# Side-chain replacements in a minibinder against a Magnetospirillum pentapeptide repeat protein

A loop tryptophan was the most distinctive residue of this site on the pentapeptide repeat-containing protein from Magnetospirillum. It shared the surface with a leucine-rich helix and with loops bearing glutamine, asparagine and histidine. The binder was a helical miniprotein of 75 residues.

Target sequence: MFEYQEDATLRINPPLVCLLTMLATSAWANDKENVNPSCQLVPEANCGWAELRKLKAPGIDLHDGQFMATRLDEAELAGANMSGSHLQLTNFYKANLRGVDFSQSHMHAVNLIGANLEGANLEGVNLLDANLSGANLKGAKIDRALWTAANLSGATWVDGRVCAQGSKGECR

Starting binder sequence: SNKQMEILMKFFSKVLDYVEKNKPDDEEQSKELEKLLDEVQEEEGVTFEEFKEHFQKEMHNLELQKLILKVFEAV

In silico complex, binder last:
């Protein structure tokens, strides 16, 4: 019953990720009211599934927050502190994440397609099944990050080289 | 009181129990998730679309999110 989508990330994701993605196909169905009454943009935030597209909050302190499946497409978060956060399935499509501190966060199956991660701190981050296609990682800190099955096609790697199409788990 | 939440918690609790006991690979996990979902749908008398609607209404609930996170970490 659980179909793999043509997106390479979905084809290699664990079945739980596929199920959650299918169930949240209209995660933005709450957009009409867009209410997560527990979401406050503070440390240890409870913002799972929140609608925060195009949020403008550079430098904000959001450490240790719950952001599972939160919609942060095109958010402007340069220099924010998101260390230790639960970011599984979070959507950062084309977000500005320059210099964001993601250290020690869980970013399993996160959508970082086209995101700007220049100089971001990804130390100790779990990026299992993440989609970073076209993302800019130049100057990012990646010590102890886990890249298993991450899509790096067309990403700009930490040293400035461009990852080949089909890069998975490593920049080829 | 929310029957919708009970249905969702029942499903994800069954998934957590299975994953913790069996450590399944992707193919086993896919089959078991499908089986468990079918079981909950039959037991509660809900269609898949109704289950999906329940999920969308409750997905930001803290208790549900905590349970889903536990399942995610156990996989």
């Amino acid at each position: 019953m659980f179909e793999y989508q043509e997106d390479a990330t979905l084809r290699i994701n664990p079945p739980l990720v596929c199920l959650l993605t299918m169930l949240a196909t209209s995660a933005w169905a709450n957009d009409k009211e867009n209410v997560n009454p527990s979401c406050q943009l503070v440390p240890e935030a409870n913002c799972g599934w929140a609608e925060l597209r195009k949020l403008k909050a550079p430098g904000i302190d959001l450490h240790d927050g719950q952001f599972m499946a939160t919609r942060l497409d095109e958010a402007e978060l340069a220099g924010a502190n998101m260390s230790g956060s639960h970011l599984q399935l979070t959507n950062f499509y084309k977000a500005n994440l320059r210099g964001v501190d993601f250290s020690q966060s869980h970013m399993h199956a996160v959508n970082l397609i086209g995101a700007n991660l220049e100089g971001a701190n990804l130390e100790g981050v779990n990026l299992l099944d993440a989609n970073l296609s076209g993302a800019n990682l130049k100057g990012a800190k990646i010590d102890r990050a886990l890249w298993t099955a991450a899509n790096l096609s067309g990403a700009t790697w930490v040293d400035g080289r461009v990852c080949a199409q089909g890069s998975k788990g490593e920049c080829r | 009181s929310n029957k919708q939440m009970e249905i969702l918690m029942k499903f994800f609790s069954k998934v957590l129990d299975y994953v913790e006991k069996n450590k399944p690979d992707d193919e086993e996990q896919s089959k078991e998730l499908e089986k468990l979902l079918d079981e909950v749908q039959e037991e509660e008398g809900v269609t898949f679309e109704e289950f999906k609607e329940h999920f969308q209404k409750e997905m930001h609930n803290l208790e549900l999110q905590k349970l889903i996170l536990k399942v995610f970490e156990a996989v």

All structures and outcomes here were computed, and none was checked by experiment. Each trial was made from the best design so far and compared with it, and every replacement was in the binder.

1. S to V at position 30 was disfavored by the calculation. The serine, in the binder's second helix, had rested against target P15. The variant could not be placed reliably on the target, so crowding of the proline by the branched valine was only a possible explanation.

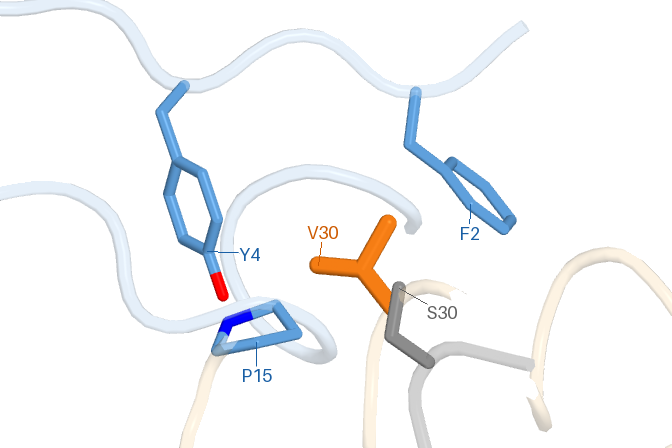
S to V at position 30, with the old side chain gray, the new one orange, and target F2, Y4 and P15 blue. Each close-up shows one of several predicted models, with close polar atoms joined by dashes; the text goes by what most predictions agree on, which may be fewer bonds.

2. With F to H at position 72, computed binding went down. From the fourth helix, the phenylalanine had touched target L16, V17 and H108. Histidine gave no dependable model of the complex; its smaller, more polar ring presumably suited the aliphatic L16 and V17 less well.

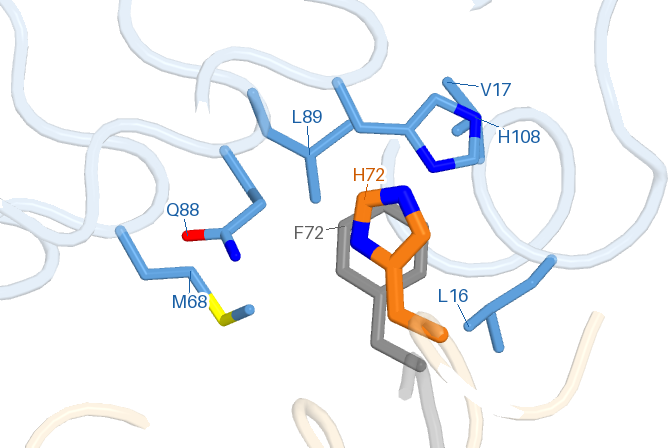
F to H at position 72, with target L16, V17, M68, Q88, L89 and H108.

3. Q to M at position 29 was predicted to bind better and was carried forward. This second-helix glutamine had lain against target P15 and hydrogen-bonded to the backbone of L16. Methionine kept only the proline contact, while binder L33 gained target L19 and binder L37 lost target F2. A nonpolar neighbor for the proline may have been worth more than the hydrogen bond.

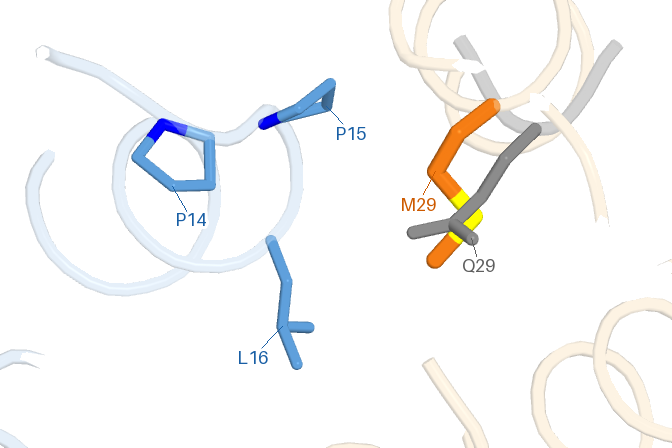
Q to M at position 29, beside target P14, P15 and L16.

4. E to K at position 73 was far inferior by the score. The glutamate, in the fourth helix, had made no persistent contact with the target, and the lysine variant had no trustworthy placement. Contacts therefore did not explain the loss, though the reversal of charge was a plausible cause.

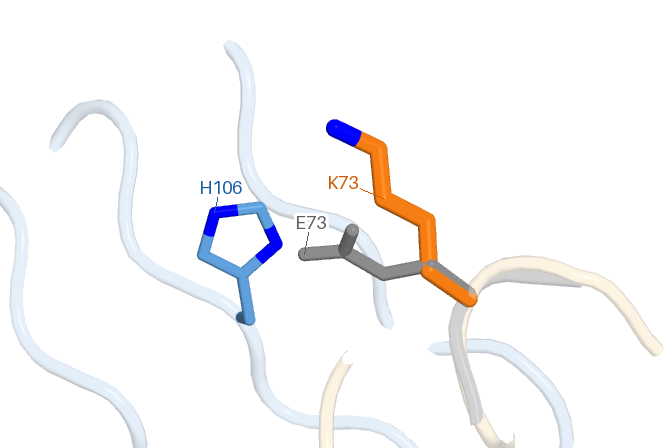
E to K at position 73 near target H106, with the variant superimposed on the earlier design's pose.

5. S to V at position 30, together with L to F at position 33, sent computed binding sharply down. Both original residues had met target P15, and L33 had also reached target L19. The arrangement of the complex became uncertain. The added bulk may have overfilled this face of the second helix, but the phenylalanine was never tried alone.

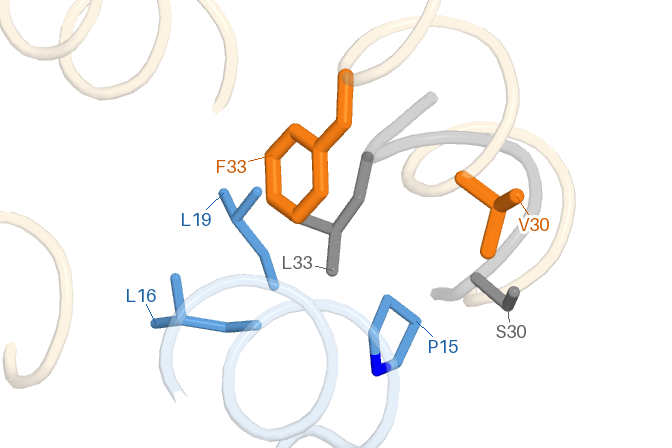
S to V at position 30 and L to F at position 33, with target P15, L16 and L19.

6. L to S at position 69 was strongly favored by the calculation and joined M29 in the best design so far. The leucine, in the fourth helix, had pressed against target M68, H86 and Q88, whereas serine hydrogen-bonded to target Q66. Nearby, binder F72 gained target M68, and binder E73 now hydrogen-bonded to H86 and touched H106. Binder Q56 lost its contacts with target S26 and A27. The small hydroxyl side chain probably let the fourth helix settle more comfortably against the polar loops.

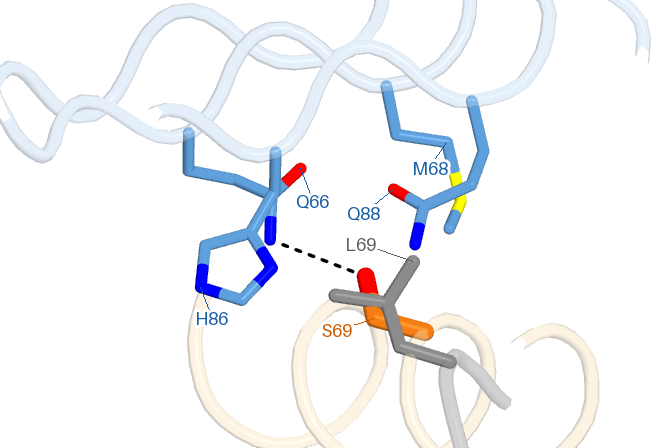
L to S at position 69, among target Q66, M68, H86 and Q88.

7. E to Y at position 73 was predicted to bind worse. Tyrosine stayed against target H106 but lacked the glutamate's hydrogen bond to H86. This suggested that a carboxylate suited the histidines better than a large neutral ring.

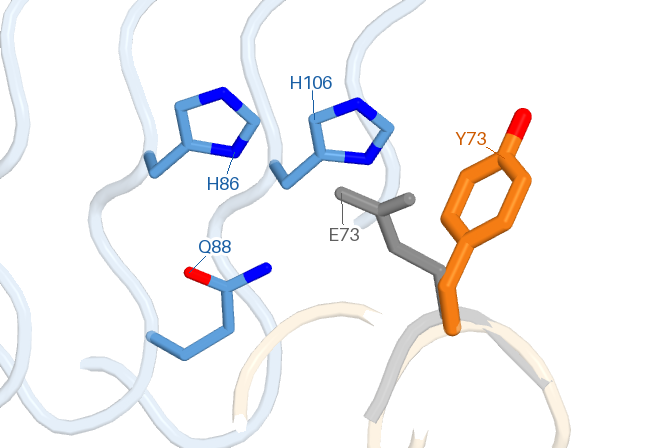
E to Y at position 73, with target H86, Q88 and H106.

8. S to T at position 69 proved inferior by the score. Threonine preserved the hydrogen bond to target Q66 and also touched H86, while binder L62 lost contact with Q66. Leucine had touched H86 too, so the likely reading was that even an extra methyl group crowded this spot.

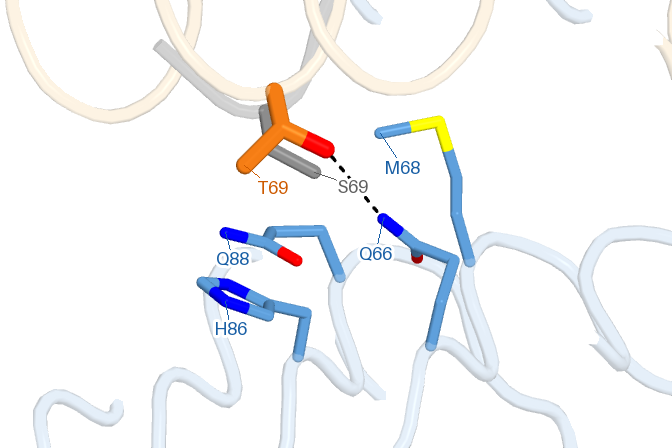
S to T at position 69, among target Q66, M68, H86 and Q88.

9. With Q to N at position 65 and V to L at position 75, computed binding went up, and both replacements were kept. Q65, in the fourth helix, had hydrogen-bonded to the backbone of target G48 and lain against G48, W49 and Q66. The shorter asparagine hydrogen-bonded to W49, the loop tryptophan, and touched Q66 and M68. At the binder's C terminus, leucine met target H108 as valine had. Binder S69 and E73 each gained a hydrogen bond to target Q88, while binder F55 lost target A24. The richer polar network may have accounted for the gain, but neither replacement could be credited separately.

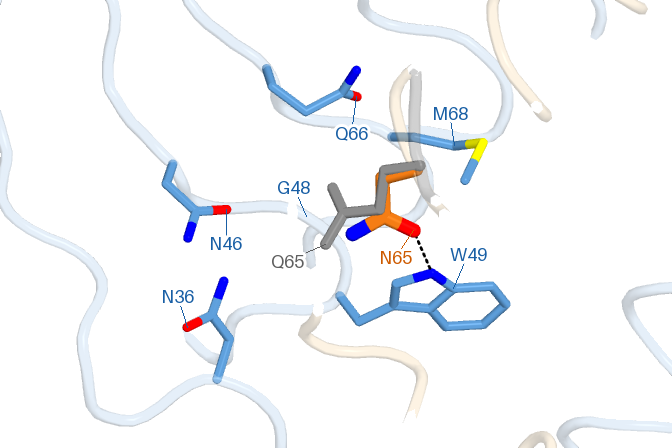
Q to N at position 65, with target N36, N46, G48, W49, Q66 and M68.

10. F to L at position 55 was heavily disfavored by the calculation. From the third helix, the phenylalanine had spanned target L20, L23 and W49, whereas leucine reached only L23. The ring apparently supplied the length and flat surface needed to bridge the target's helix and its tryptophan.

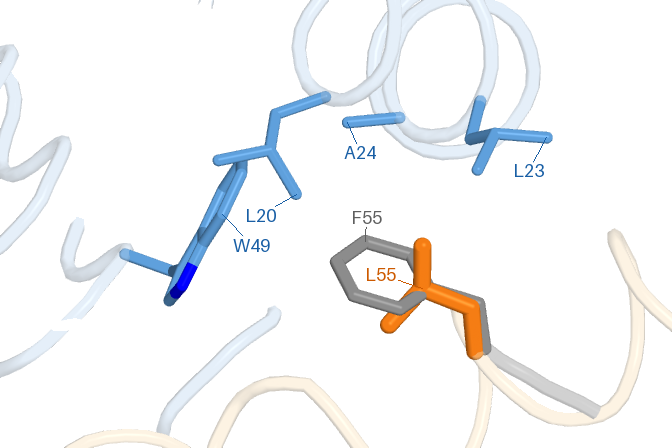
F to L at position 55, with target L20, L23, A24 and W49.

11. F to Y at position 11, combined with F to I at position 72, was predicted to bind much worse. In the first helix, tyrosine retained the contact with target L19. Isoleucine held on to target Q88, L89 and H108 but gave up L16, V17, L20 and M68. Binder E73 also lost its hydrogen bond to target H86, and binder L75 came away from H108. The visible losses clustered around position 72, although a cost from the tyrosine's hydroxyl could not be excluded.

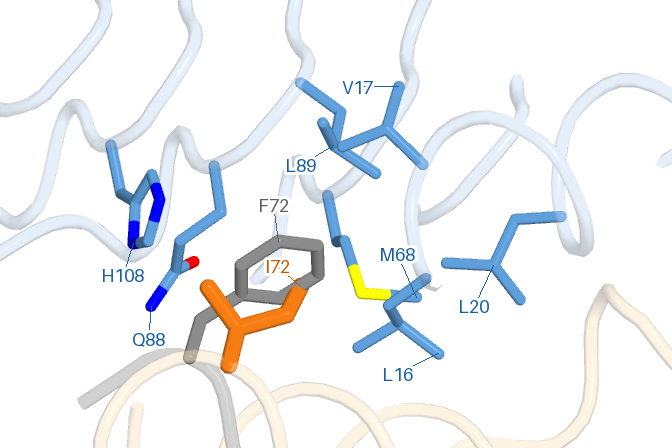
F to I at position 72, with target L16, V17, L20, M68, Q88, L89 and H108.

12. M to W at position 59 lowered computed binding. The methionine, at the end of the third helix, had leaned on target W49. Tryptophan kept that contact and added target A24, A27, W28 and N34. The broader footprint did not explain the result; perhaps fitting the rigid indole cost more than it returned.

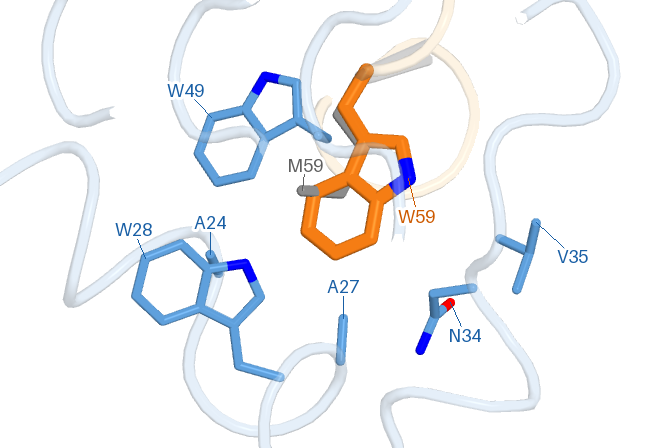
M to W at position 59, with target A24, A27, W28, N34, V35 and W49.

13. K to R at position 52 and E to D at position 73 left computed binding about the same, and neither was kept. Arginine, in the third helix, maintained the contact with target L23 and added a hydrogen bond to the backbone of M22. Aspartate still bonded to target Q88 but exchanged H86 for H106 as a hydrogen-bond partner. Both replacements conserved charge, which may be why the pair was tolerated, though opposing effects could have cancelled.

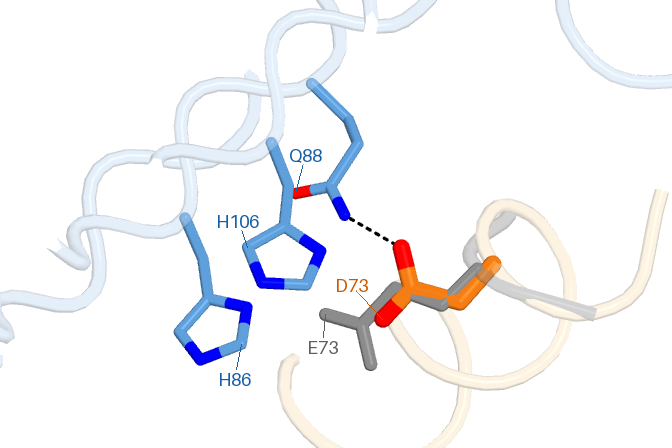
E to D at position 73, with target H86, Q88 and H106.

14. F to L at position 72 was inferior by the score. Leucine still touched target L16, Q88 and L89, and its backbone hydrogen-bonded to H108, but the packing against V17, L20, M68 and H108 was gone. Hydrophobic character alone seemed insufficient without the breadth of the phenyl ring.

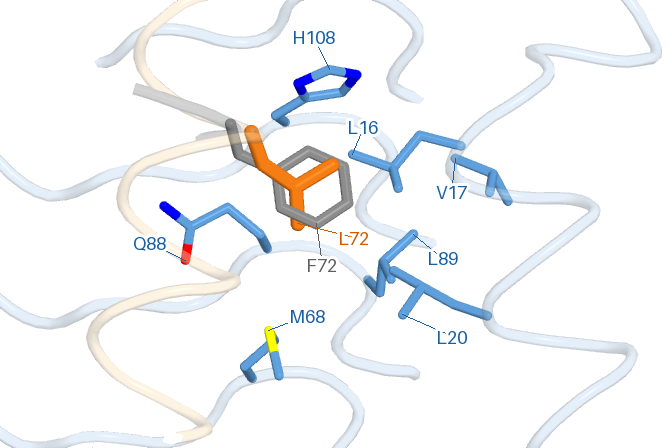
F to L at position 72, with target L16, V17, L20, M68, Q88, L89 and H108.

15. F to I at position 51 made no clear difference to predicted binding, so the phenylalanine stayed. This third-helix residue had rested on target L23, which isoleucine only grazed, while binder F55 regained target A24. With binder F48, K52 and F55 also covering L23, the ring at position 51 was probably dispensable.

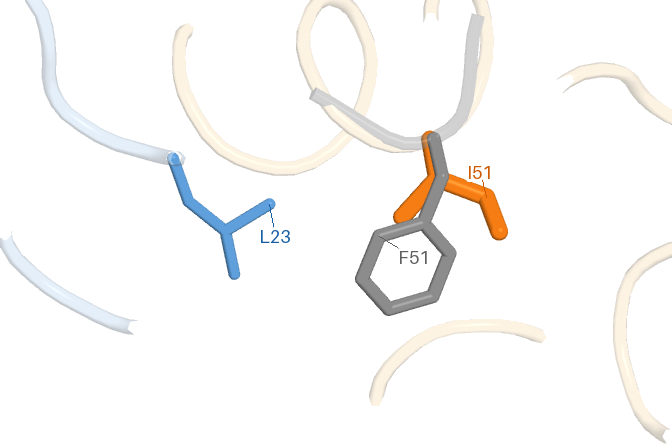
F to I at position 51, beside target L23.

16. L to E at position 33 caused a steep fall in computed binding. The leucine had sat among target F2, P15 and L19, and no reliable bound arrangement emerged with glutamate. Burying a charge among these nonpolar side chains would be expected to carry a heavy desolvation cost.

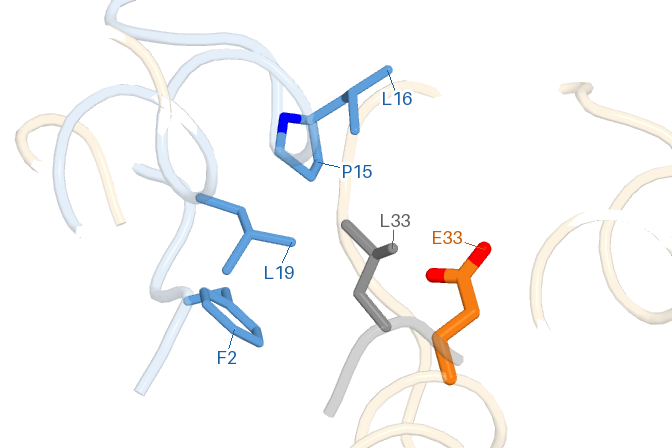
L to E at position 33 near target F2, P15, L16 and L19, with the variant superimposed on the earlier design's pose.

17. E to Y at position 73, now in the design carrying N65 and L75, was again disfavored by the calculation. This time tyrosine kept the hydrogen bond to target H86 and lay against H86 and H106, but the bond to Q88 was lost. A different bond was missing in each tyrosine trial, so loss of the carboxylate or the added bulk was the likelier common cause.

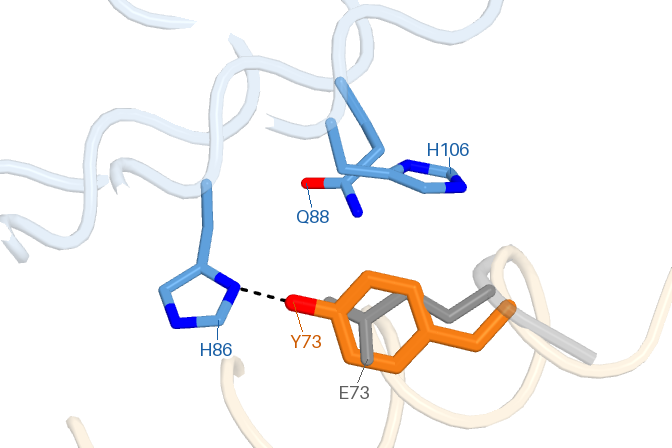
E to Y at position 73, shown with target H86, Q88 and H106.

The best design overall came from trial 9 and was predicted to bind far better than the start. It carried Q to M at position 29, Q to N at position 65, L to S at position 69 and V to L at position 75, and its interface was modelled with confidence.

Final binder sequence: SNKQMEILMKFFSKVLDYVEKNKPDDEEMSKELEKLLDEVQEEEGVTFEEFKEHFQKEMHNLELNKLISKVFEAL

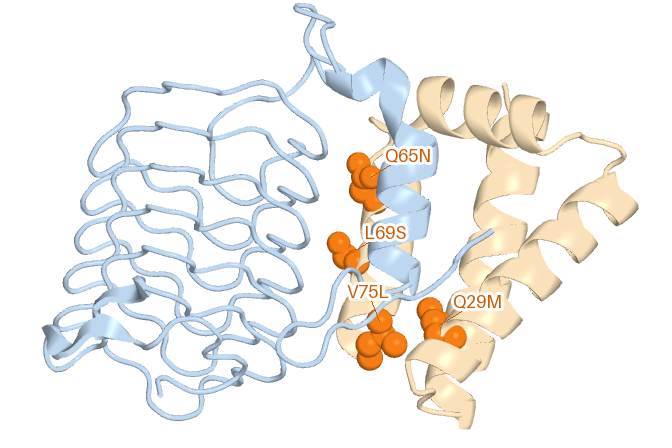
The whole final complex, with the target pale blue, the binder pale orange and the side chains that differ from the start as orange spheres.

Along the target's helix, the predictions favored nonpolar binder side chains: methionine at 29 against P15, and leucine at 33 among F2, P15 and L19, with a small serine retained at 30. They favored phenylalanine at 55 and 72, where each ring linked that helix to the target's loops, while position 51 tolerated isoleucine. Facing target Q66, H86, Q88 and H106, they preferred polar chemistry, with serine at 69 and an acidic residue at 73. Asparagine at 65 and leucine at 75 were favored as a pair. The choices to avoid, by these predictions, were added bulk at 30, 59 or 69, glutamate at 33, smaller side chains at 55 or 72, and lysine or tyrosine at 73.